User: The target is a Nudix hydrolase domain-containing protein from Bacillales.

Target sequence: MMIDDMEIHYNQCPESYQYVLVVLYYKDQFVFVKNKKRKWEFTGGKKEDGETILEVAKREAWEEAGAVIENIQVVGYYTLTNHENVIISAAEVLYFEDIPAFSETTEVRLSTTLPSEEELSFTDGIYKSIFSHIKEHGYES

Starting minibinder sequence: VSEREVEELARALAREARRTLSEIEDVNAAVYRRLMEEAPDSPAAREMAEIGKLLRELVPKLRRLQ

Folding the sequences together gives this model.
């Protein structure tokens, strides 16, 4: 069995990508969303045809958290085991609206700390690495 | 003009329209933020909030046009 240390490529953008992860922050807190079929996660989702990274980030943040965002920055990317790339982005929430009725989000949480591993939808360690990096390098401002 | 050429033009125009709509959304959000600082109970603040929500709801529909 191989224990994967997920490798994140910071300050880089791949030639192609399939998903955008959006780490949202509001003042001193990070935004997490509870998925009705999963657990707690950052906002994000699959790129649709013709979208830019910024368009995906704006759409997913609003659809999942009701978040209207600005200052969208590409932090880096990582590659899934199926070779698909996930853009890691961070963005500041300007303000929140009601979550649209079609959303799979059941709850939004603002927190200075990452949810426990038992609460997270994804347990591969990537969230912990991303969270630590962003806290250390100041994307929350 | 071939059917393929028409389809390529339509996709290019839809992409341009989506980009323009996104820019309008950004302006709307900035204006709304300023109104909430200066005149939060004004009719203008309420109108900009309603417009903002409509713009955000319209963007997914526009993307279906490619």
């Amino acid at each position: 069995m191989m224990i994967d240390d997920m490798e994140i490529h910071y300050n880089q953008c791949p030639e192609s990508y399939q998903y955008v992860l959006v780490v949202l922050y509001y003042k001193d807190q990070f935004v997490f969303v509870k998925n009705k079929k999963r657990k707690w996660e950052f906002t994000g989702g699959k790129k649709e045809d013709g979208e830019t990274i910024l368009e995906v980030a704006k759409r997913e943040a609003w659809e999942e958290a009701g978040a209207v965002i600005e200052n969208i920055q590409v932090v880096g990317y990582y590659t899934l085991t199926n070779h698909e790339n996930v853009i890691i982005s961070a963005a500041e929430v300007l303000y929140f609206e009601d979550i649209p009725a079609f959303s799979e989000t059941t709850e939004v949480r603002l927190s200075t700390t990452l949810p426990s591993e038992e609460e997270l939808s994804f347990t591969d360690g990537i969230y912990k690495s991303i969270f630590s990096h962003i806290k250390e390098h100041g994307y929350e401002s | 003009v071939s059917e393929r050429e028409v389809e390529e033009l339509a996709r290019a125009l839809a992409r341009e329209a989506r980009r323009t709509l996104s820019e309008i959304e950004d302006v709307n959000a900035a204006v709304y933020r300023r109104l909430m600082e200066e005149a939060p109970d004004s009719p203008a603040a309420r109108e900009m909030a309603e417009i903002g929500k409509l713009l955000r709801e319209l963007v997914p529909k526009l993307r279906r046009l490619q």

All structures and binding changes here are computed predictions, with no measurement to confirm them.

What is the expected outcome of R to M at position 33, in the binder's first helix?

Advisor: Binding is likely comparable to the start, which remains the parent sequence. Neither design settles into a reliable position on the target, so there are no contacts to compare.

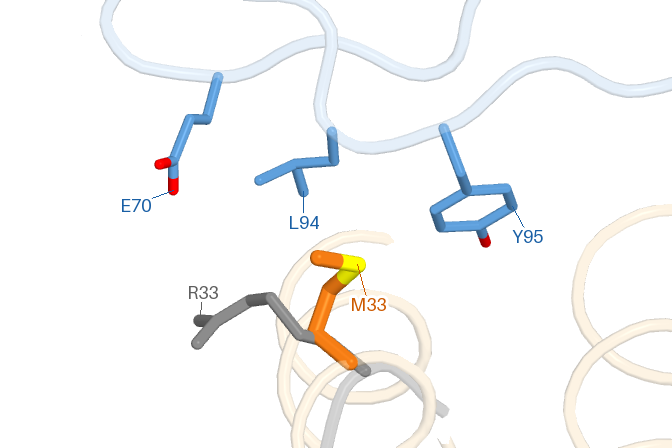
R to M at binder position 33 is shown with target E70, L94 and Y95, with the old side chain gray, the new one orange and target residues blue. The close-ups each come from a single predicted structure, whose polar contacts are dashed; some don't hold up in repeat predictions, and the text doesn't count them.

User: Is complex formation favoured or disfavoured by E to Y at position 25, D to W at 26 and R to L at 33?

Advisor: It is predicted to be disfavoured, so the parent sequence stays. Three charged residues in the first helix become aromatic or aliphatic, but the binder's placement remains uncertain and no contact explains the decline.

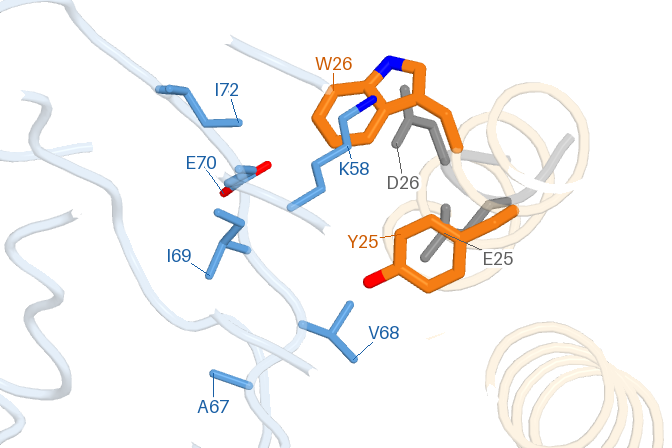
D to W at binder position 26 and E to Y at 25 are shown with target K58, A67, V68, I69, E70 and I72.

User: Might D to N at position 26 with K to L at 53 change binding?

Advisor: Yes, poorer binding is expected, and the mutant is dropped. Each helix loses a charge, but without a dependable model of either complex, the cause is unclear.

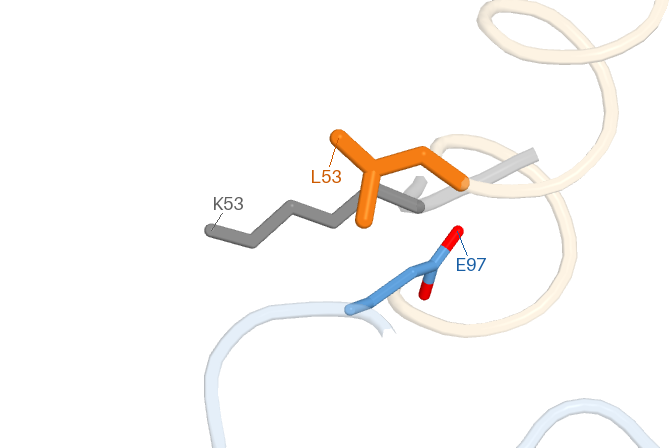
K to L at binder position 53 is shown with target E97.

User: Is R to H at position 19 favourable or unfavourable?

Advisor: It is predicted to be strongly favourable, and this mutant becomes the parent sequence. The binder now takes a defined position, with H19 in its first helix hydrogen bonding to E55 on a target helix. Arginine could also pair with glutamate, so the advantage may lie in histidine's shorter, more rigid shape.

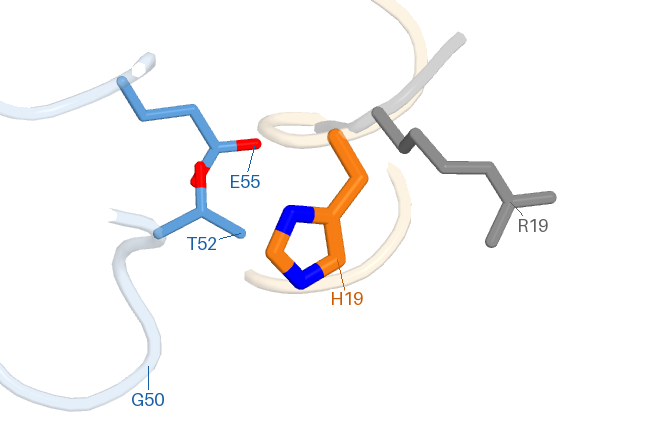
R to H at binder position 19 is shown with target G50, T52 and E55.

User: Would you keep or drop A to V at position 29 with P to M at 60?

Advisor: Keep it as the new parent sequence; predicted binding improves. Binder A29 only grazes target L94, whereas V29 rests against target E70. In the second helix, M60 lies against target F102, as the proline does. Binder R18 also trades a hydrogen bond to the target's E55 backbone for a salt bridge with target E48. Valine may fill more space and methionine may steady the helix, but neither can be credited alone.

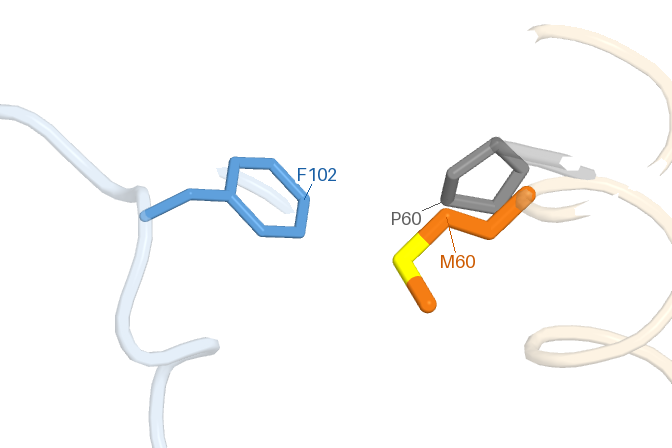
P to M at binder position 60 is shown with target F102.

User: Briefly, what is the expected effect of R to Y at position 18, V to H at 29 and R to W at 56?

Advisor: They are expected to diminish binding greatly, so none is kept. In the parent sequence, binder R18 forms salt bridges with target E48 and E51, and V29 meets target E70. Binder R56 lies against target W62 and V68, hydrogen bonds to Y95 and pairs with E97. The mutant has no reliable placement, plausibly because aromatic rings cannot replace those charge pairs.

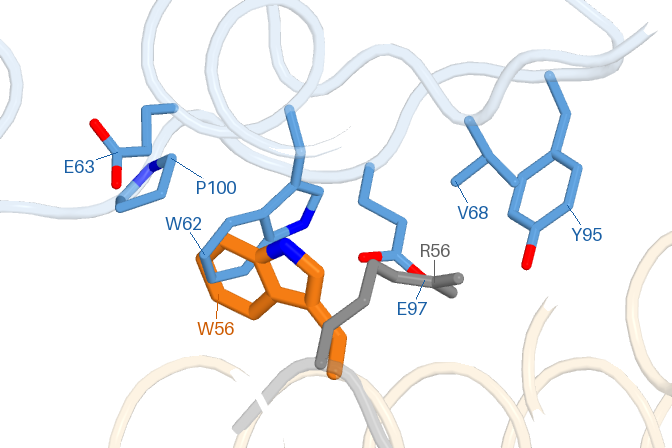
R to W at binder position 56, laid onto the earlier design's pose, is shown with target W62, E63, V68, Y95, E97 and P100.

User: How should R to D at position 18 with R to Y at 63 compare with the parent sequence?

Advisor: Binding is likely severely impaired, and both are discarded. Binder R63, in the second helix, leans on target R59 and forms salt bridges with target E48 and E63. Tyrosine removes that charge, while aspartate at 18 would face the target's acidic loop with a negative one. That probably explains why the mutant no longer docks convincingly.

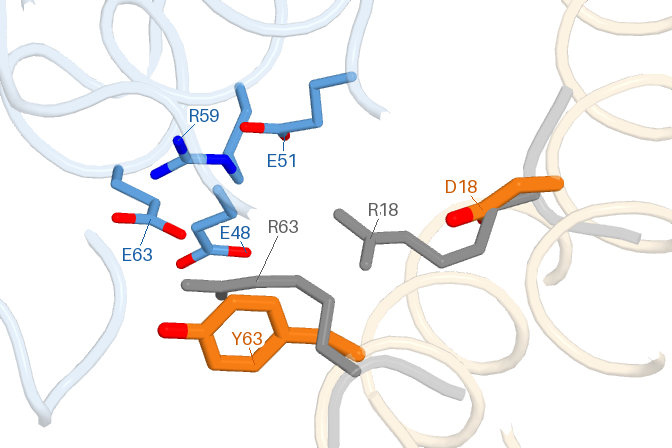
R to Y at binder position 63 and R to D at 18, laid onto the earlier design's pose, are shown with target E48, E51, R59 and E63.

User: Does R to F at position 18 alone favour or disfavour the complex?

Advisor: It strongly disfavours it in the prediction, so R18 stays. Binder F18 touches target E51 and E55 but cannot form the salt bridges to E48 and E51. Binder R56 also loses target V68 and Y95, and binder H19 no longer rests on target E55. A new salt bridge from binder E25 to target K58 does not compensate. This single substitution suggests that positive charge at 18 matters, despite the target's nearby R59.

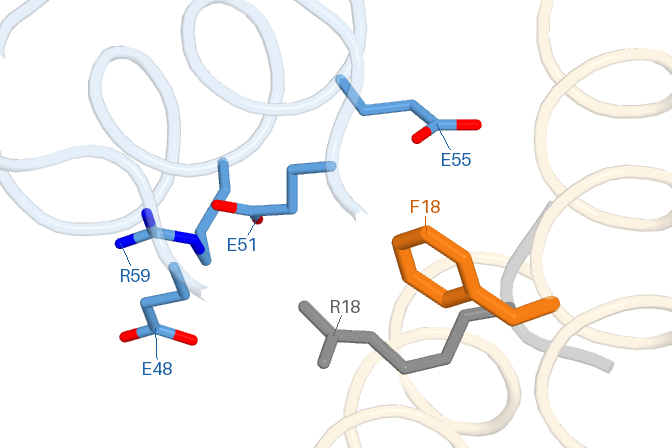
R to F at binder position 18 is shown with target E48, E51, E55 and R59.

User: Might the mutant with R to Q at position 33 and K to R at 53 bind differently?

Advisor: Yes, it should bind more poorly and is not kept. Binder R33 pairs with target E70 and lies against L94, while Q33 retains only a hydrogen bond to E70. Binder R53 keeps lysine's contact with target E97, adding a salt bridge there and a hydrogen bond to the target's D98 backbone. The loss at 33 may outweigh those gains in this docked arrangement, though neither substitution is isolated.

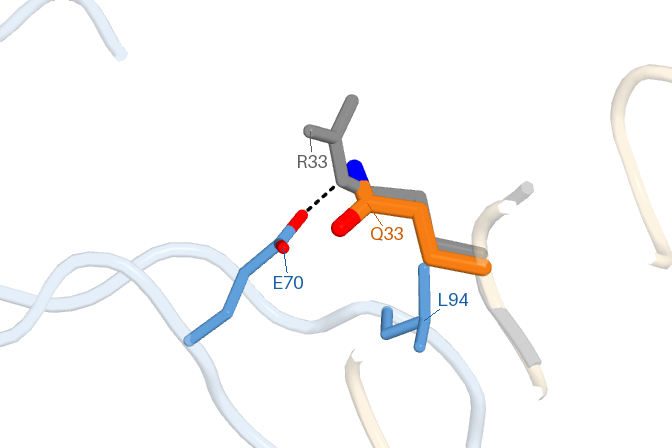
R to Q at binder position 33 is shown with target E70 and L94.

User: Is R to K at position 64 favourable or unfavourable?

Advisor: Neither; it looks neutral in the prediction, and the parent sequence stands. This second-helix position keeps its charge and makes no lasting contact with the target either way.

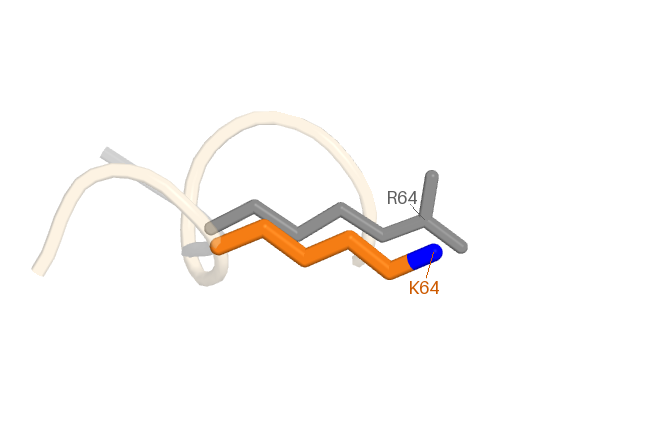
R to K at binder position 64 is shown, with no target residue close enough to draw.

User: Would you keep or drop K to L at position 53 with R to K at 56?

Advisor: Drop it; predicted binding suffers badly. Binder L53 still touches target E97, but K56 holds only target W62, losing arginine's contacts with V68, Y95 and E97. Binder R18 also loses its salt bridges. Lysine preserves the charge, so arginine's reach and flat, hydrogen-bonding tip may be what this site needs, although the substitution at 53 could contribute.

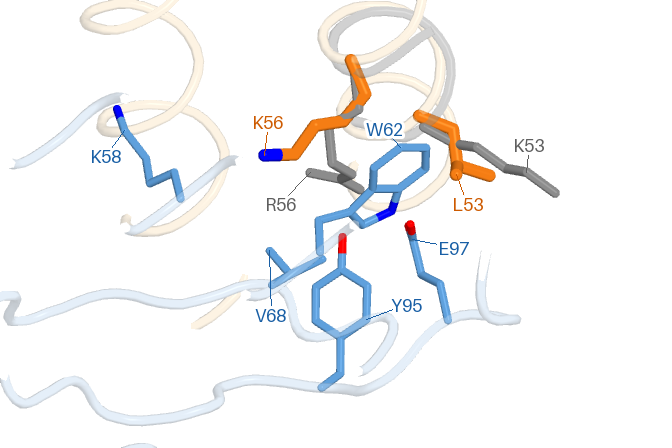
R to K at binder position 56 and K to L at 53 are shown with target K58, W62, V68, Y95 and E97.

User: In short, what should S to A at position 22, E to D at 25 and K to Y at 53 do?

Advisor: They are expected to weaken binding sharply and are not carried forward. Binder S22 sits against target E55 and hydrogen bonds to K58 through both side chain and backbone; A22 does neither. Binder D25 loses glutamate's faint contact with target K58. Binder Y53 adds target W62 to its E97 contact, but binder R18 loses its salt bridges. The missing serine hydroxyl is a plausible cause, though not an isolated one.

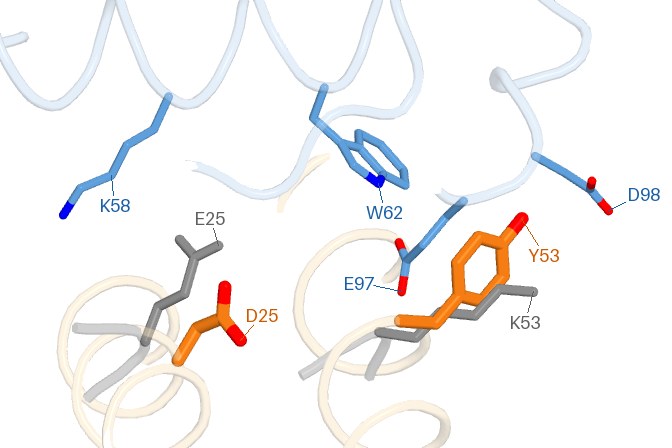
K to Y at binder position 53 and E to D at 25 are shown with target K58, W62, E97 and D98.

User: What binding outcome is expected for E to R at position 8?

Advisor: It is likely comparable to the parent sequence, which is retained. Neither side chain engages the target from this early part of the first helix, which may be why reversing the charge matters little.

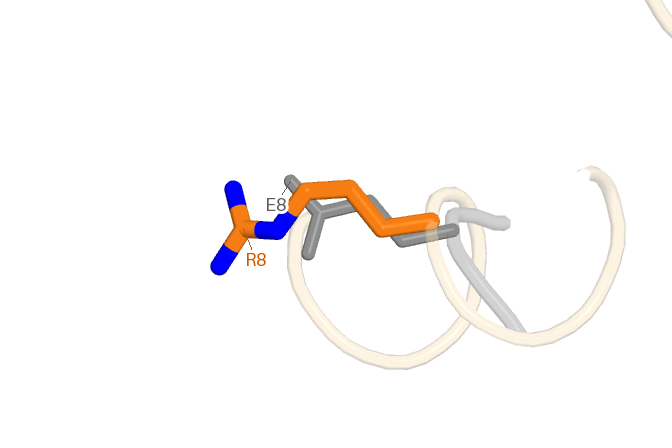
E to R at binder position 8 is shown, with no target residue close enough to draw.

User: Is complex formation favoured or disfavoured by Y to L at position 32?

Advisor: Neither; it is predicted to be about the same, so Y32 stays. From the first helix, both side chains lie against L94 and Y95 on a target strand, and in the mutant binder M36 joins them. Hydrophobic contact seems sufficient here, without an aromatic ring.

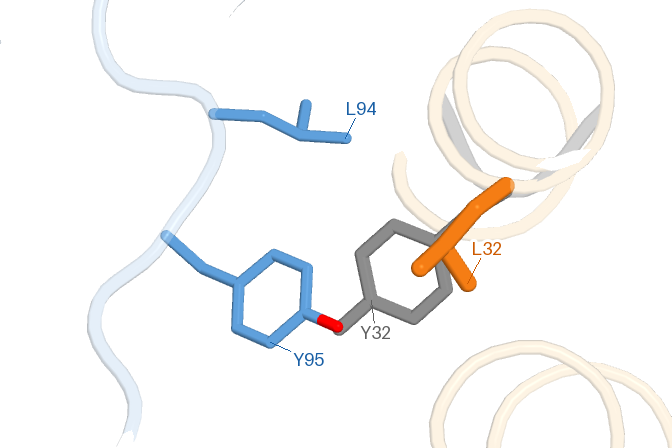
Y to L at binder position 32 is shown with target L94 and Y95.

User: Might D to E at position 26, Y to I at 32 and R to P at 33 alter binding?

Advisor: Yes, far poorer binding is expected, and the mutant is dropped. In the parent sequence, binder D26 pairs with target K58, while binder Y32 and R33 cover target L94, Y95 and E70. The mutant cannot be placed reliably. Proline is a natural suspect, since it removes a salt bridge and can disrupt the helix, but the other substitutions may share the blame.

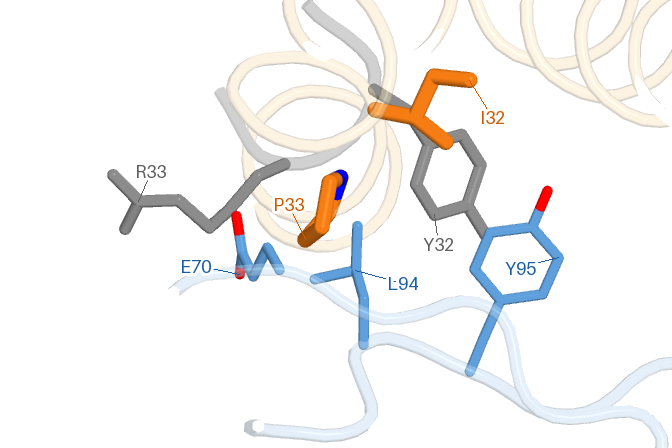
R to P at binder position 33 and Y to I at 32, laid onto the earlier design's pose, are shown with target E70, L94 and Y95.

User: Is Y to F at position 32 favourable or unfavourable?

Advisor: Neither; the prediction looks neutral, and the parent sequence is unchanged. Binder F32 keeps the contacts with target L94 and Y95, suggesting that tyrosine's hydroxyl adds little.

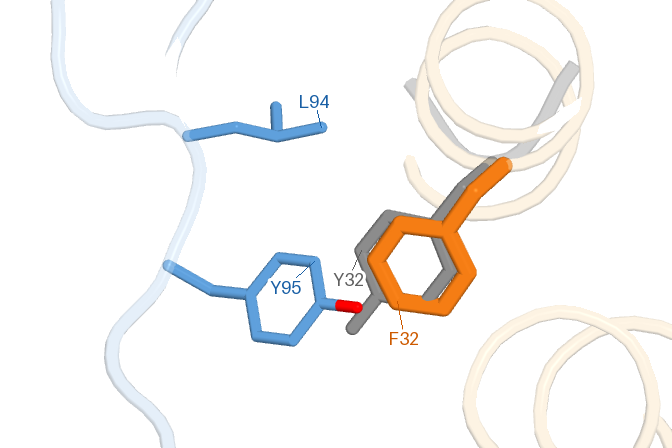
Y to F at binder position 32 is shown with target L94 and Y95.

User: Would you keep or drop E to R at position 7, L to F at 13 and L to I at 55?

Advisor: Keep them; predicted binding improves, making this the parent sequence. Binder positions 7 and 13 in the first helix and 55 in the second have no sustained target contact before or after. However, binder R33 now nestles against target E70 and gains a salt bridge with E92. A subtle shift of the helices is possible, but the contacts do not reveal which substitution helps.

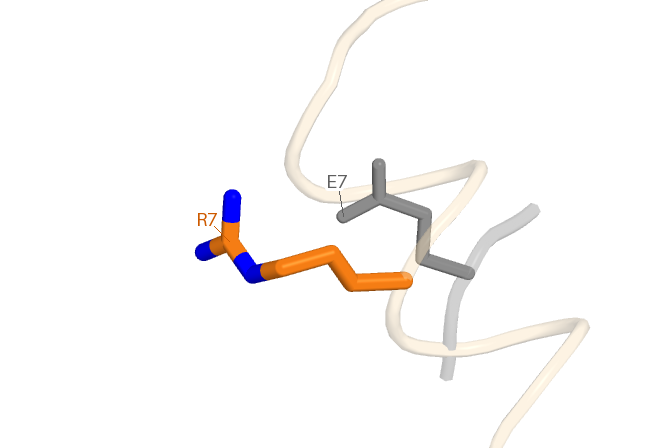
E to R at binder position 7 is shown, with no target residue close enough to draw.

User: What is the expected effect of S to L at position 22 with R to L at 63?

Advisor: They are expected to diminish binding greatly, so neither is kept. Binder L22 still touches target E55 but loses the hydrogen bonds to K58. Binder L63 brushes target E51 in place of arginine's salt bridges with E48 and E63. Binder R18 also shifts from target E48 and E51 to E55. Hydrophobic side chains seem poor partners for this charged surface, though the two effects cannot be separated.

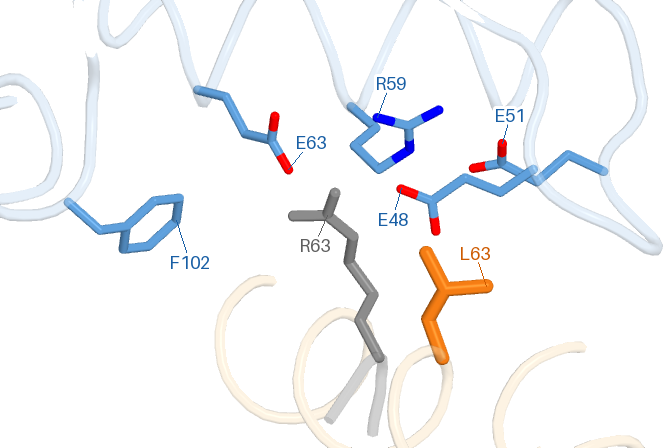
R to L at binder position 63 is shown with target E48, E51, R59, E63 and F102.

User: Which design is best overall, and what does this target want?

Advisor: The best combines R to H at position 19, A to V at 29, P to M at 60, E to R at 7, L to F at 13 and L to I at 55. It is predicted to bind far better than the start, with a confidently modelled interface.

Final sequence: VSEREVRELARAFAREARHTLSEIEDVNVAVYRRLMEEAPDSPAAREMAEIGKLIRELVMKLRRLQ

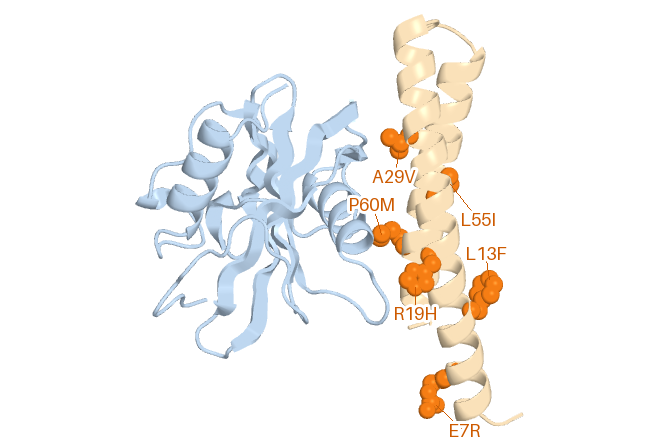
The whole final complex is shown with the target pale blue, the binder pale orange and side chains that differ from the start as orange spheres.

The predictions favour positive charge facing the target's acidic patches: binder R15 at D49, R18 at E48 and E51, R63 at E48 and E63, and R33 at E70 and E92. Binder R56 combines a salt bridge to target E97 with contacts to W62, V68 and Y95. Along the target helix, they favour compact polar residues, with binder H19 at E55 and binder S22 and D26 at K58.

Hydrophobic side chains suit binder position 32, where Y, F and L fare alike against target L94 and Y95, and position 60, where methionine meets target R59, W62 and F102. Binder positions 8 and 64 tolerate the substitutions tried.

The clearest thing to avoid is losing binder R18. With less certainty, because those substitutions come in groups, the predictions also argue against replacing binder S22, R56 or R63, even with lysine at 56, and against proline at 33.